# Reading a Minibinder Interface, Mutation by Mutation

The target is UPF0102 protein KHX55_00645, from Pseudomonadota.

Target sequence: MNNYHAGHFAEKIARWFLFFKGYRLIAQNYITGRGTNAGEVDLIVCRGKTLVFVEVKKRSSPERAAYAVLPAQQRRIRRAAEVFLAKHPQFKDYNIRFDAFLVCFPCRFLHLISVF

Starting binder, 74 residues: EDIYDRLFNIFGKYIIKVLKKFFKKEKLKEIAKDLFSAFKKIFKENGIKISEEREKISEEDFFEFVEAIYDELQ

Predicted complex (target, then binder):
Amino acid sequence: MNNYHAGHFAEKIARWFLFFKGYRLIAQNYITGRGTNAGEVDLIVCRGKTLVFVEVKKRSSPERAAYAVLPAQQRRIRRAAEVFLAKHPQFKDYNIRFDAFLVCFPCRFLHLISVF
Amino acid sequence: EDIYDRLFNIFGKYIIKVLKKFFKKEKLKEIAKDLFSAFKKIFKENGIKISEEREKISEEDFFEFVEAIYDELQ
Repeated sequence: MNNYHAGHFAEKIARWFLFFKGYRLIAQNYITGRGTNAGEVDLIVCRGKTLVFVEVKKRSSPERAAYAVLPAQQRRIRRAAEVFLAKHPQFKDYNIRFDAFLVCFPCRFLHLISVF
Repeated sequence: EDIYDRLFNIFGKYIIKVLKKFFKKEKLKEIAKDLFSAFKKIFKENGIKISEEREKISEEDFFEFVEAIYDELQ
């Protein structure tokens, strides 16, 4: 399976898992800007008064190192959050959270809360 | 891990076991409906409720979820 199809698979898993846990999908594959100022996040969801930016990771192993969101990717996600919040002031009073969702098919699906 | 994570992973393994059996893809929608019913029953038995509104939406997402797993197993 190529990486493009793997990304879509993992995002479908994450969307369903998060929806079942009570999260509402706000945006998917949110991309803004270009170059070094580009922002990117896989899922934006909310539950209650918490808005969550979720990075979806597909890995071959459920080891702790597979959970890491690299600093470069963290910067892109935070940039996406900054732009999104500027454009959607209805969320200004929400708690902001950054999660990861790990898919290690077929053995593990794991929602990691507040990981950066 | 919370109870949602644990139950979801247990049910995911069950879905994979069911979908590894030989069958025509055209039956996938029926199988997904049966799996969704089993999923709701297991969560209800563990004290977890799903609202009626969320149940309607998650049926569509659940079929997409099952289809994604089926395609990944091919």

Every structure and every verdict below comes from a model's view of the interface, not from a lab measurement.

## Helix 3 and its neighbors

Step 1 makes a single mutation, A68D, in the binder's helix 3. Ala68 rests against the target's Phe9 and Lys12. Measured against the starting design, which serves as the first working design, the mutant is predicted to bind worse, so Ala68 stays. The model doesn't settle on a trustworthy placement for Asp68. An acid near Lys12 looks reasonable on charge alone, so the contacts don't explain this result.

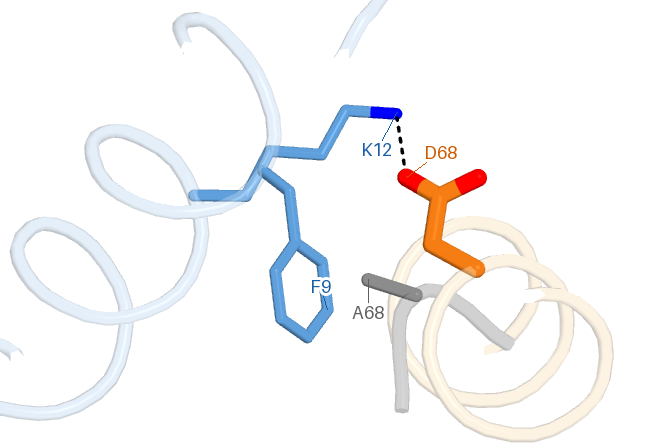
Close-up of A68D beside the target's Phe9 and Lys12, with the old side chain gray, the new one orange and the target's residues blue. The close-ups each come from a single predicted structure, whose polar contacts are dashed; the discussion ignores those that don't recur across predictions.

Step 2 combines F43L in helix 2 with R54H and E64Q in helix 3. Phe43 covers the target's Phe20, Arg54 lies along its Phe19, and Glu64 forms a salt bridge with its Arg15. The modelled interaction gets weaker, and the working design is unchanged. The new contacts can't be read with confidence. One possible cost is charge: glutamine is neutral and can't replace glutamate's salt bridge. The three mutations came together, though, so none can be singled out.

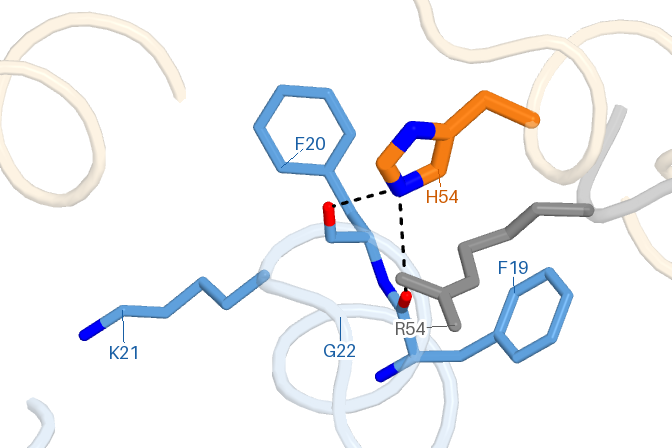
Close-up of R54H near the target's Phe19, Phe20, Lys21 and Gly22.

Step 3 brings F39V in helix 2, with R54L and E72D in helix 3. Phe39 packs against the target's Trp16 and Phe20, and Arg54 against its Phe19. Glu72 touches Phe9 and Phe105 while pairing with Lys58, all on the target. This triple mutant underperforms the working design in silico by a wide margin and is dropped. Again the predicted placement is too uncertain to interpret. All three replacements are smaller or shorter than the originals, so lost reach is a plausible shared cause.

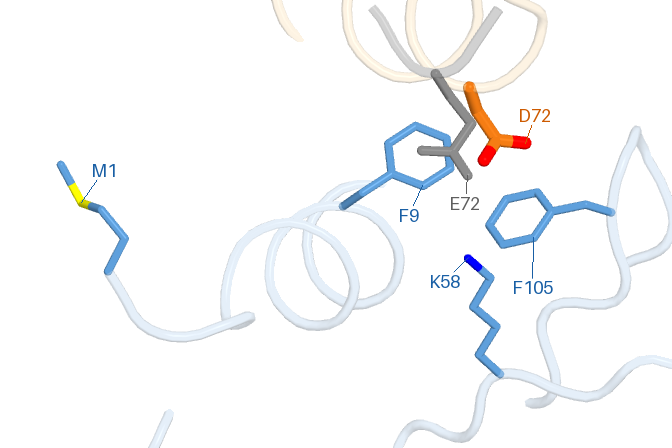
Close-up of E72D near the target's Met1, Phe9, Lys58 and Phe105.

Step 4 changes three phenylalanines: F8Y in helix 1, F39I in helix 2 and F65Y in helix 3. Phe8 sits among the target's Trp16, Phe17 and Phe109; Phe39 meets Trp16 and Phe20; Phe65 meets Ile13 and Trp16. The predicted binding becomes much worse, and all three phenylalanines remain. No reliable new contacts emerge. Two of the mutations add a polar hydroxyl to a greasy surface and the third removes a ring, either of which could hurt.

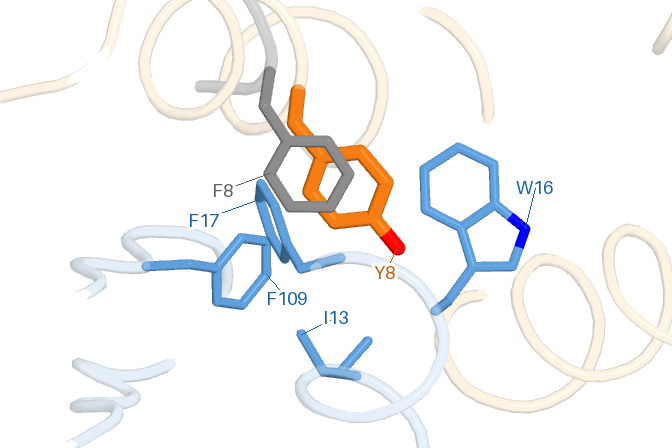
Close-up of F8Y near the target's Ile13, Trp16, Phe17 and Phe109.

Step 5 is I57K alone, in helix 3, where Ile57 leans on the target's Phe19. The outcome is essentially level with the working design, and the mutation isn't carried forward. Lys57 finds no lasting contact with the target. Since losing the isoleucine's contact changes so little, that contact probably contributes little in the model.

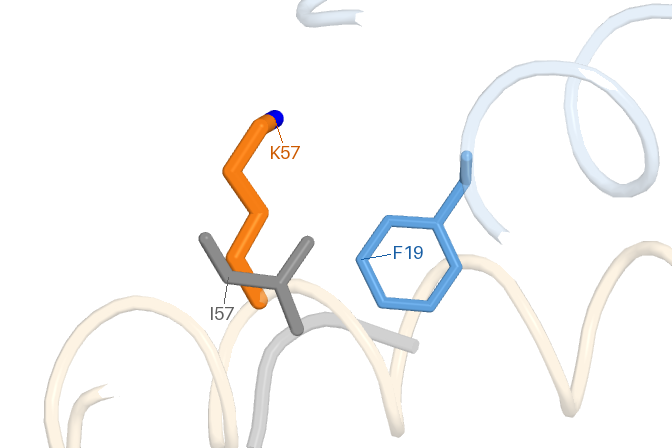
Close-up of I57K beside the target's Phe19.

## The Phe105 end and the Phe20 face

Step 6 joins G12F in helix 1 to D61E and A68D in helix 3. Gly12 only grazes the target's Phe109, Asp61 has a salt bridge with its Arg15, and Ala68 lies on its Phe9 and Lys12. The triple mutant is predicted to bind better than the working design and replaces it, so all three mutations are kept. Phe12 now packs on the target's Phe105 and Phe109. Asp68 keeps its neighbors and adds a salt bridge with Lys12, while Glu61 gives up Arg15 and brushes Trp16. A68D did not help by itself in step 1, so its value seems to depend on its companions, though this step can't say which.

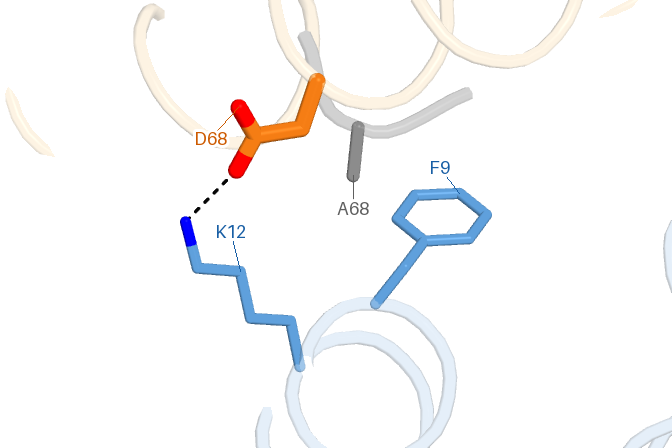
Close-up of A68D, made alongside G12F and D61E, beside the target's Phe9 and Lys12.

Step 7 makes F43K in helix 2, where Phe43 packs on the target's Phe20. In silico the mutant outperforms the working design and takes its place. Lys43 reaches both Phe19 and Phe20 of the target, and the binder's Phe36, Phe39 and Ile42 also gain contacts nearby, at the cost of Tyr4's contact with the target's Lys21. Lysine likely works here because its long carbon chain can cover aromatic rings while its charged end stays in water.

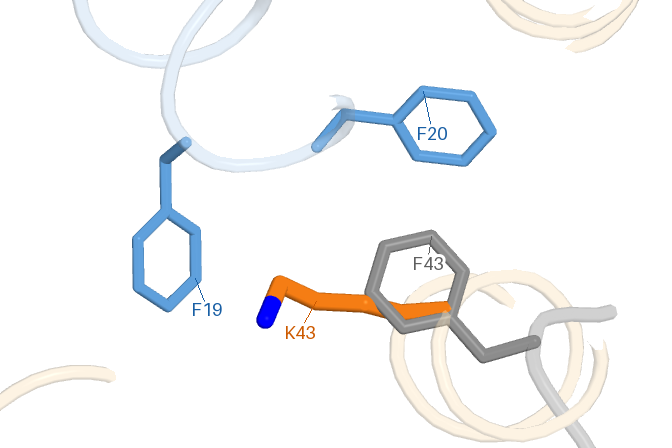
Close-up of F43K beside the target's Phe19 and Phe20.

Step 8 tests K20R in helix 1, at a residue with no steady contact to the target. The modelled interaction gets weaker, and Lys20 is retained. Arg20 merely grazes the target's Pro106, while the binder's Phe36 loses its contact with Trp16. Charge is unchanged, and these small shifts don't really account for the drop.

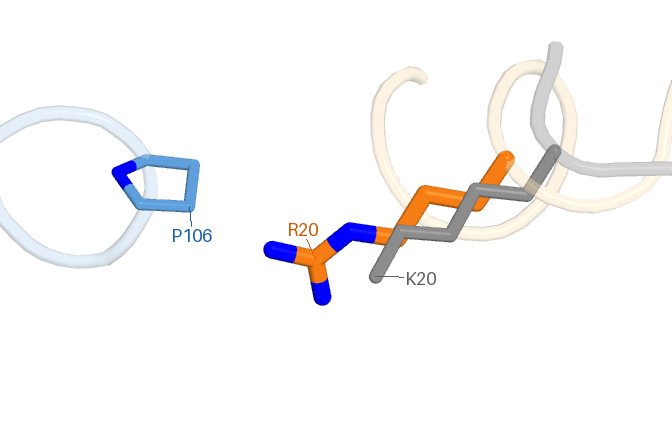
Close-up of K20R near the target's Pro106.

Step 9 is N46L in helix 2. Asn46 just reaches the target's Phe20. With leucine the complex is predicted to bind better, and N46L joins the working design. Leu46 packs firmly on Phe20, and the binder's Ile48 gains a contact with the target's Lys21. The likely reason is simple: a greasy side chain suits an aromatic ring better than a polar amide does.

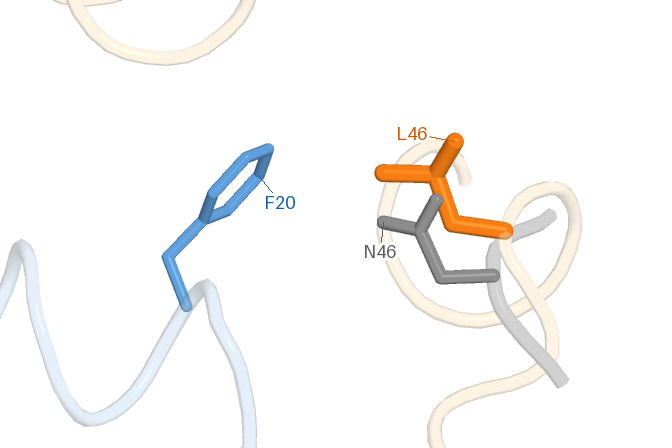
Close-up of N46L beside the target's Phe20.

## Helix 1 along the Phe105 to Phe109 stretch

Step 10 combines I16S in helix 1, I50Y in a loop and L73Y in helix 3. Ile16 packs on the target's Phe105 and Pro106, Ile50 on its Phe19, and Leu73 on its Phe105. The combination is predicted to bind worse than the working design and is set aside. Tyr50 keeps Phe19, and Tyr73 gains a hydrogen bond to the backbone of Pro106 along with packing on Phe9 and Pro106. But Ser16 only skims Cys107, and the binder's Phe12 and Glu72 both lose Phe105. Weaker greasy cover over Phe105 may outweigh the new hydrogen bond, though no single mutation can be blamed.

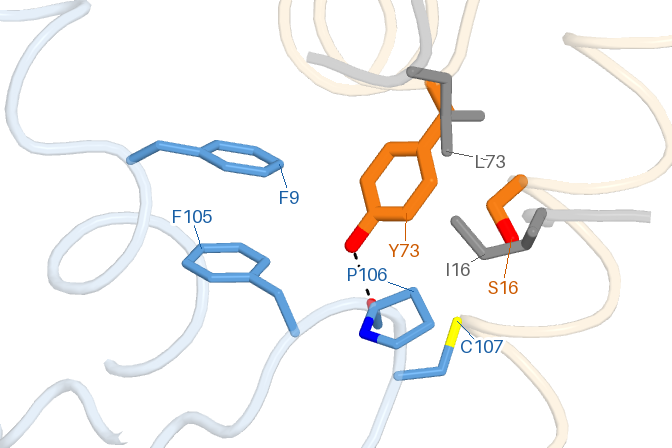
Close-up of L73Y and I16S near the target's Phe9, Phe105, Pro106 and Cys107.

Step 11 groups N9F in helix 1, I42Y in helix 2 and I48N in a loop. Asn9 packs on the target's Phe109 and its side chain hydrogen-bonds to that residue's backbone. Ile42 packs on Phe20, and Ile48 on Lys21. The result falls far below the working design, which stands. The new Phe9 of the binder packs on the target's Cys107 and Phe109 but can't make the hydrogen bond; Tyr42 holds Phe20, and Asn48 barely meets Lys21 and Gly22. Losing the hydrogen bond may matter, but the three effects are tangled.

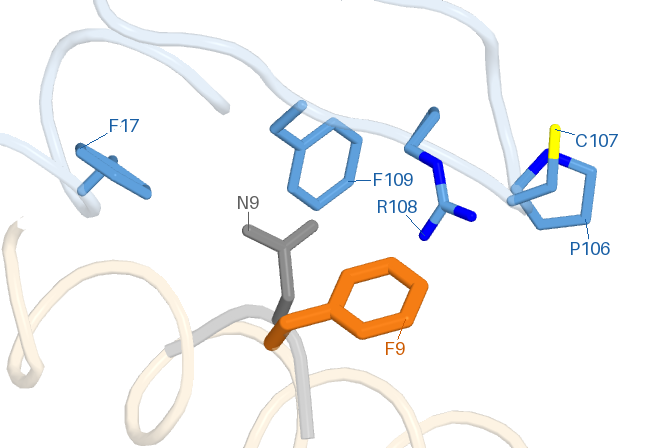
Close-up of N9F near the target's Phe17, Pro106, Cys107, Arg108 and Phe109.

Step 12 puts N9V in helix 1, L46Y in helix 2 and F65M in helix 3. Asn9 has the contacts just described, Leu46 covers the target's Phe20, and Phe65 packs on its Lys12, Ile13 and Trp16. The modelled interaction becomes much weaker, so none of these is adopted. The binder shifts on the target. Val9 makes only glancing contacts, Tyr46 loses the target altogether, and Met65 keeps only Trp16. With contacts lost at all three positions, the damage can't be assigned to one.

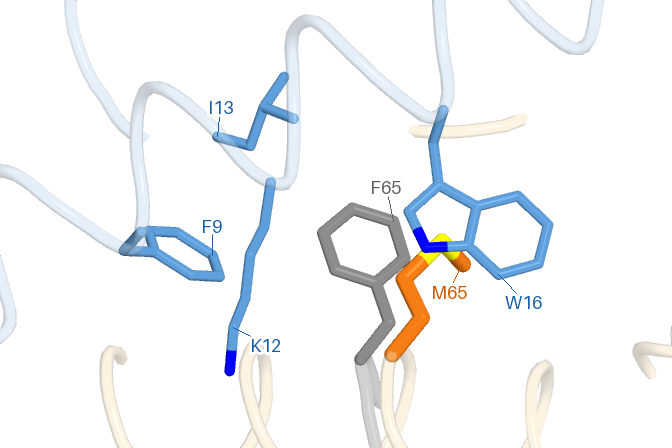
Close-up of F65M near the target's Phe9, Lys12, Ile13 and Trp16.

Step 13 introduces three valines: L7V and N9V in helix 1, and I48V in the loop. Leu7 packs on the target's Phe20, Asn9 is bonded to Phe109's backbone, and Ile48 rests on Lys21. This version underperforms the working design in silico and is discarded. Val7 still packs on Phe20, but Val9 has no hydrogen bond and Val48 only skims its surroundings. Valine is smaller than leucine or isoleucine and less polar than asparagine, so lost cover and the lost hydrogen bond are both candidates.

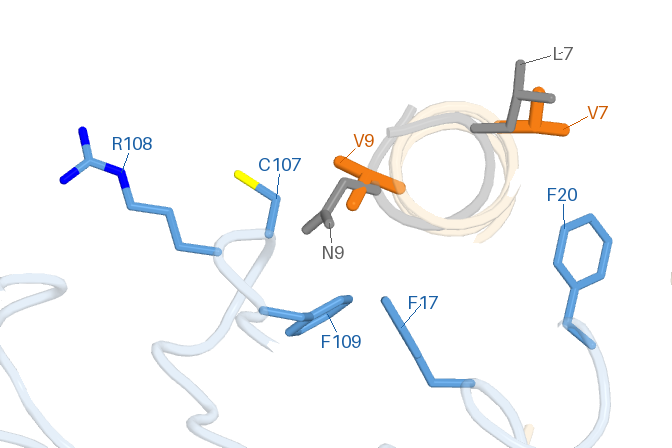
Close-up of N9V and L7V near the target's Phe17, Phe20, Cys107, Arg108 and Phe109.

## The loop beside Lys21

Step 14 makes F23P and I48F in loops and S58T in helix 3. Phe23 has no steady contact with the target, Ile48 packs on its Lys21, and Ser58 on its Phe19. The trio is predicted to bind better and becomes the working design, with all three mutations kept. Phe48 covers Lys21 and Gly22, Thr58 touches Trp16 as well as Phe19, and Pro23 stays clear of the target. The larger side chains at 48 and 58 probably add cover, but the individual shares are unknown.

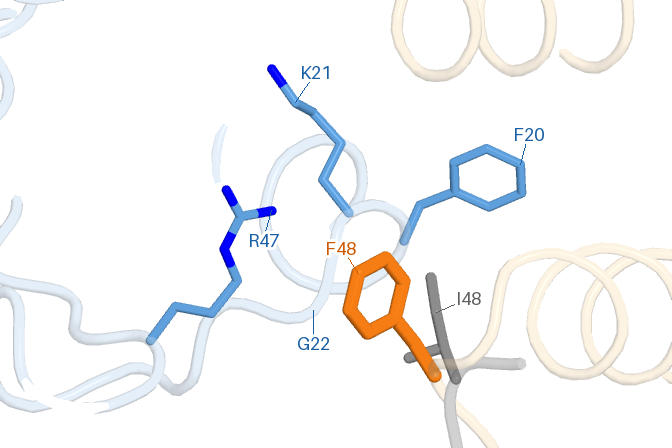
Close-up of I48F near the target's Phe20, Lys21, Gly22 and Arg47.

Step 15 takes D2Q near the binder's start, F12L in helix 1 and F48L in the loop. Asp2 has a salt bridge with the target's Lys21, Phe12 packs on Phe105 and Phe109, and Phe48 on Lys21 and Gly22. Predicted binding is worse, and the working design holds. Leu48 keeps both neighbors, whereas Gln2 makes no steady contact and Leu12 loses Phe105. The missing charge pair and the smaller side chain at 12 are both reasonable suspects.

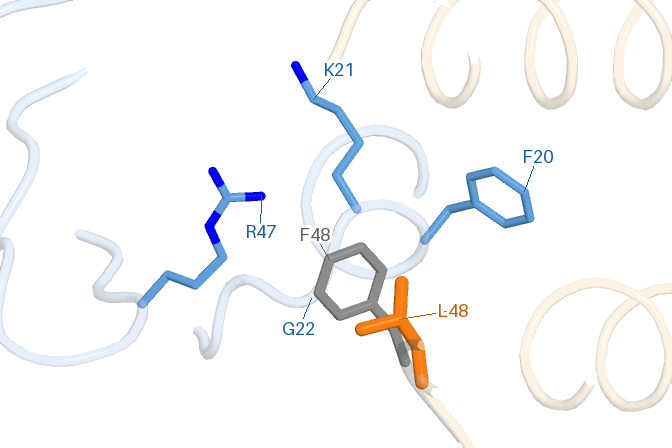
Close-up of F48L near the target's Phe20, Lys21, Gly22 and Arg47.

## Helix 3's outer side and the Trp16 core

Step 16 is E53K in helix 3, at a residue that doesn't steadily touch the target. The prediction is practically unchanged, and Glu53 stays. Lys53 makes no steady contact either, which fits the neutral result, although the binder's Glu1 gains a salt bridge with the target's Arg108.

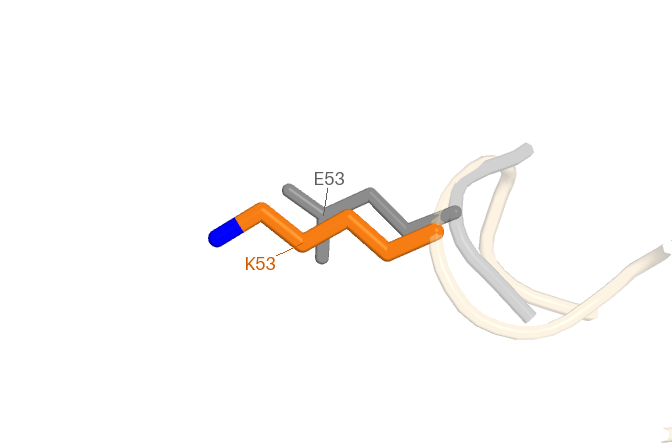
Close-up of E53K, where no target residue is close enough to be drawn.

Step 17 isolates F65Y in helix 3. Phe65 packs on the target's Lys12, Ile13 and Trp16. The tyrosine version is predicted to bind far worse than the working design and is rejected. The binder shifts, Tyr65 keeps only Trp16, and the binder's Leu7, Ile16 and Phe39 each lose a contact. The two side chains differ by one hydroxyl, so a polar group in a greasy spot is the likely problem.

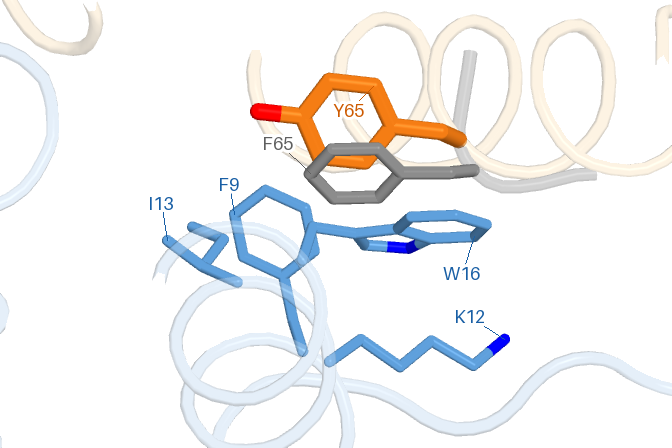
Close-up of F65Y near the target's Phe9, Lys12, Ile13 and Trp16.

Step 18 makes F39S in helix 2, where Phe39 packs on the target's Trp16, Phe19 and Phe20. The modelled interaction weakens greatly, and Phe39 stays. Ser39 barely reaches Phe20, and the binder's Lys43, Leu46 and Ile50 lose contacts around it. Serine is too small and too polar to replace a ring among rings, which probably explains the loss.

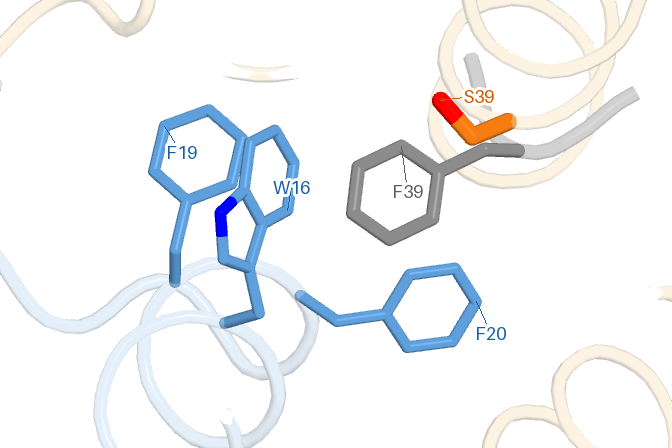
Close-up of F39S near the target's Trp16, Phe19 and Phe20.

The best design overall is therefore the one from step 14. It carries G12F, F23P, F43K, N46L, I48F, S58T, D61E and A68D, and is predicted to bind far better than the starting design.

Final binder: EDIYDRLFNIFFKYIIKVLKKFPKKEKLKEIAKDLFSAFKKIKKELGFKISEEREKITEEEFFEFVEDIYDELQ

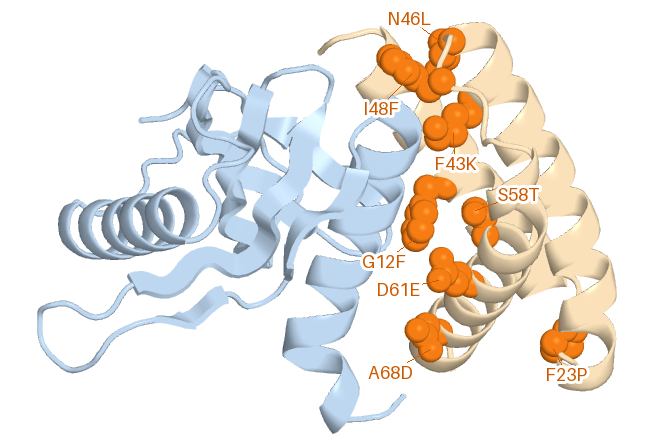
The whole final complex, with the target pale blue, the binder pale orange and the side chains that differ from the start as orange spheres.

## What this target wants from a binder

The predictions favor a greasy, ring-rich binder surface against the target's Trp16, Phe19 and Phe20, edged with well-placed charges. The clearest requirements are phenylalanine at 39 and 65: F39S and F65Y each caused a large predicted loss alone. Leucine at 46 and lysine at 43 are also well supported, since each helped by itself.

Other preferences rest on combined mutations and deserve more caution. Phenylalanine at 12 and 48 appears in improved designs, as does threonine at 58. Asparagine at 9 seems worth keeping for its hydrogen bond to Phe109's backbone, because every combination that replaced it did worse. Isoleucine at 16 likewise looks useful against Phe105 and Pro106.

For charge, the predictions favor acids facing the target's lysines: Asp2 and Asp5 near Lys21, and Asp68 near Lys12. Asp68 is the cautionary case, since it failed alone and appeared in a better design only with G12F and D61E.

What to avoid is small or polar side chains buried among the aromatic rings. Changes at 53 and 57 made little predicted difference, so those positions offer more freedom. Position 20 warns against assuming that every residue away from the target is equally free.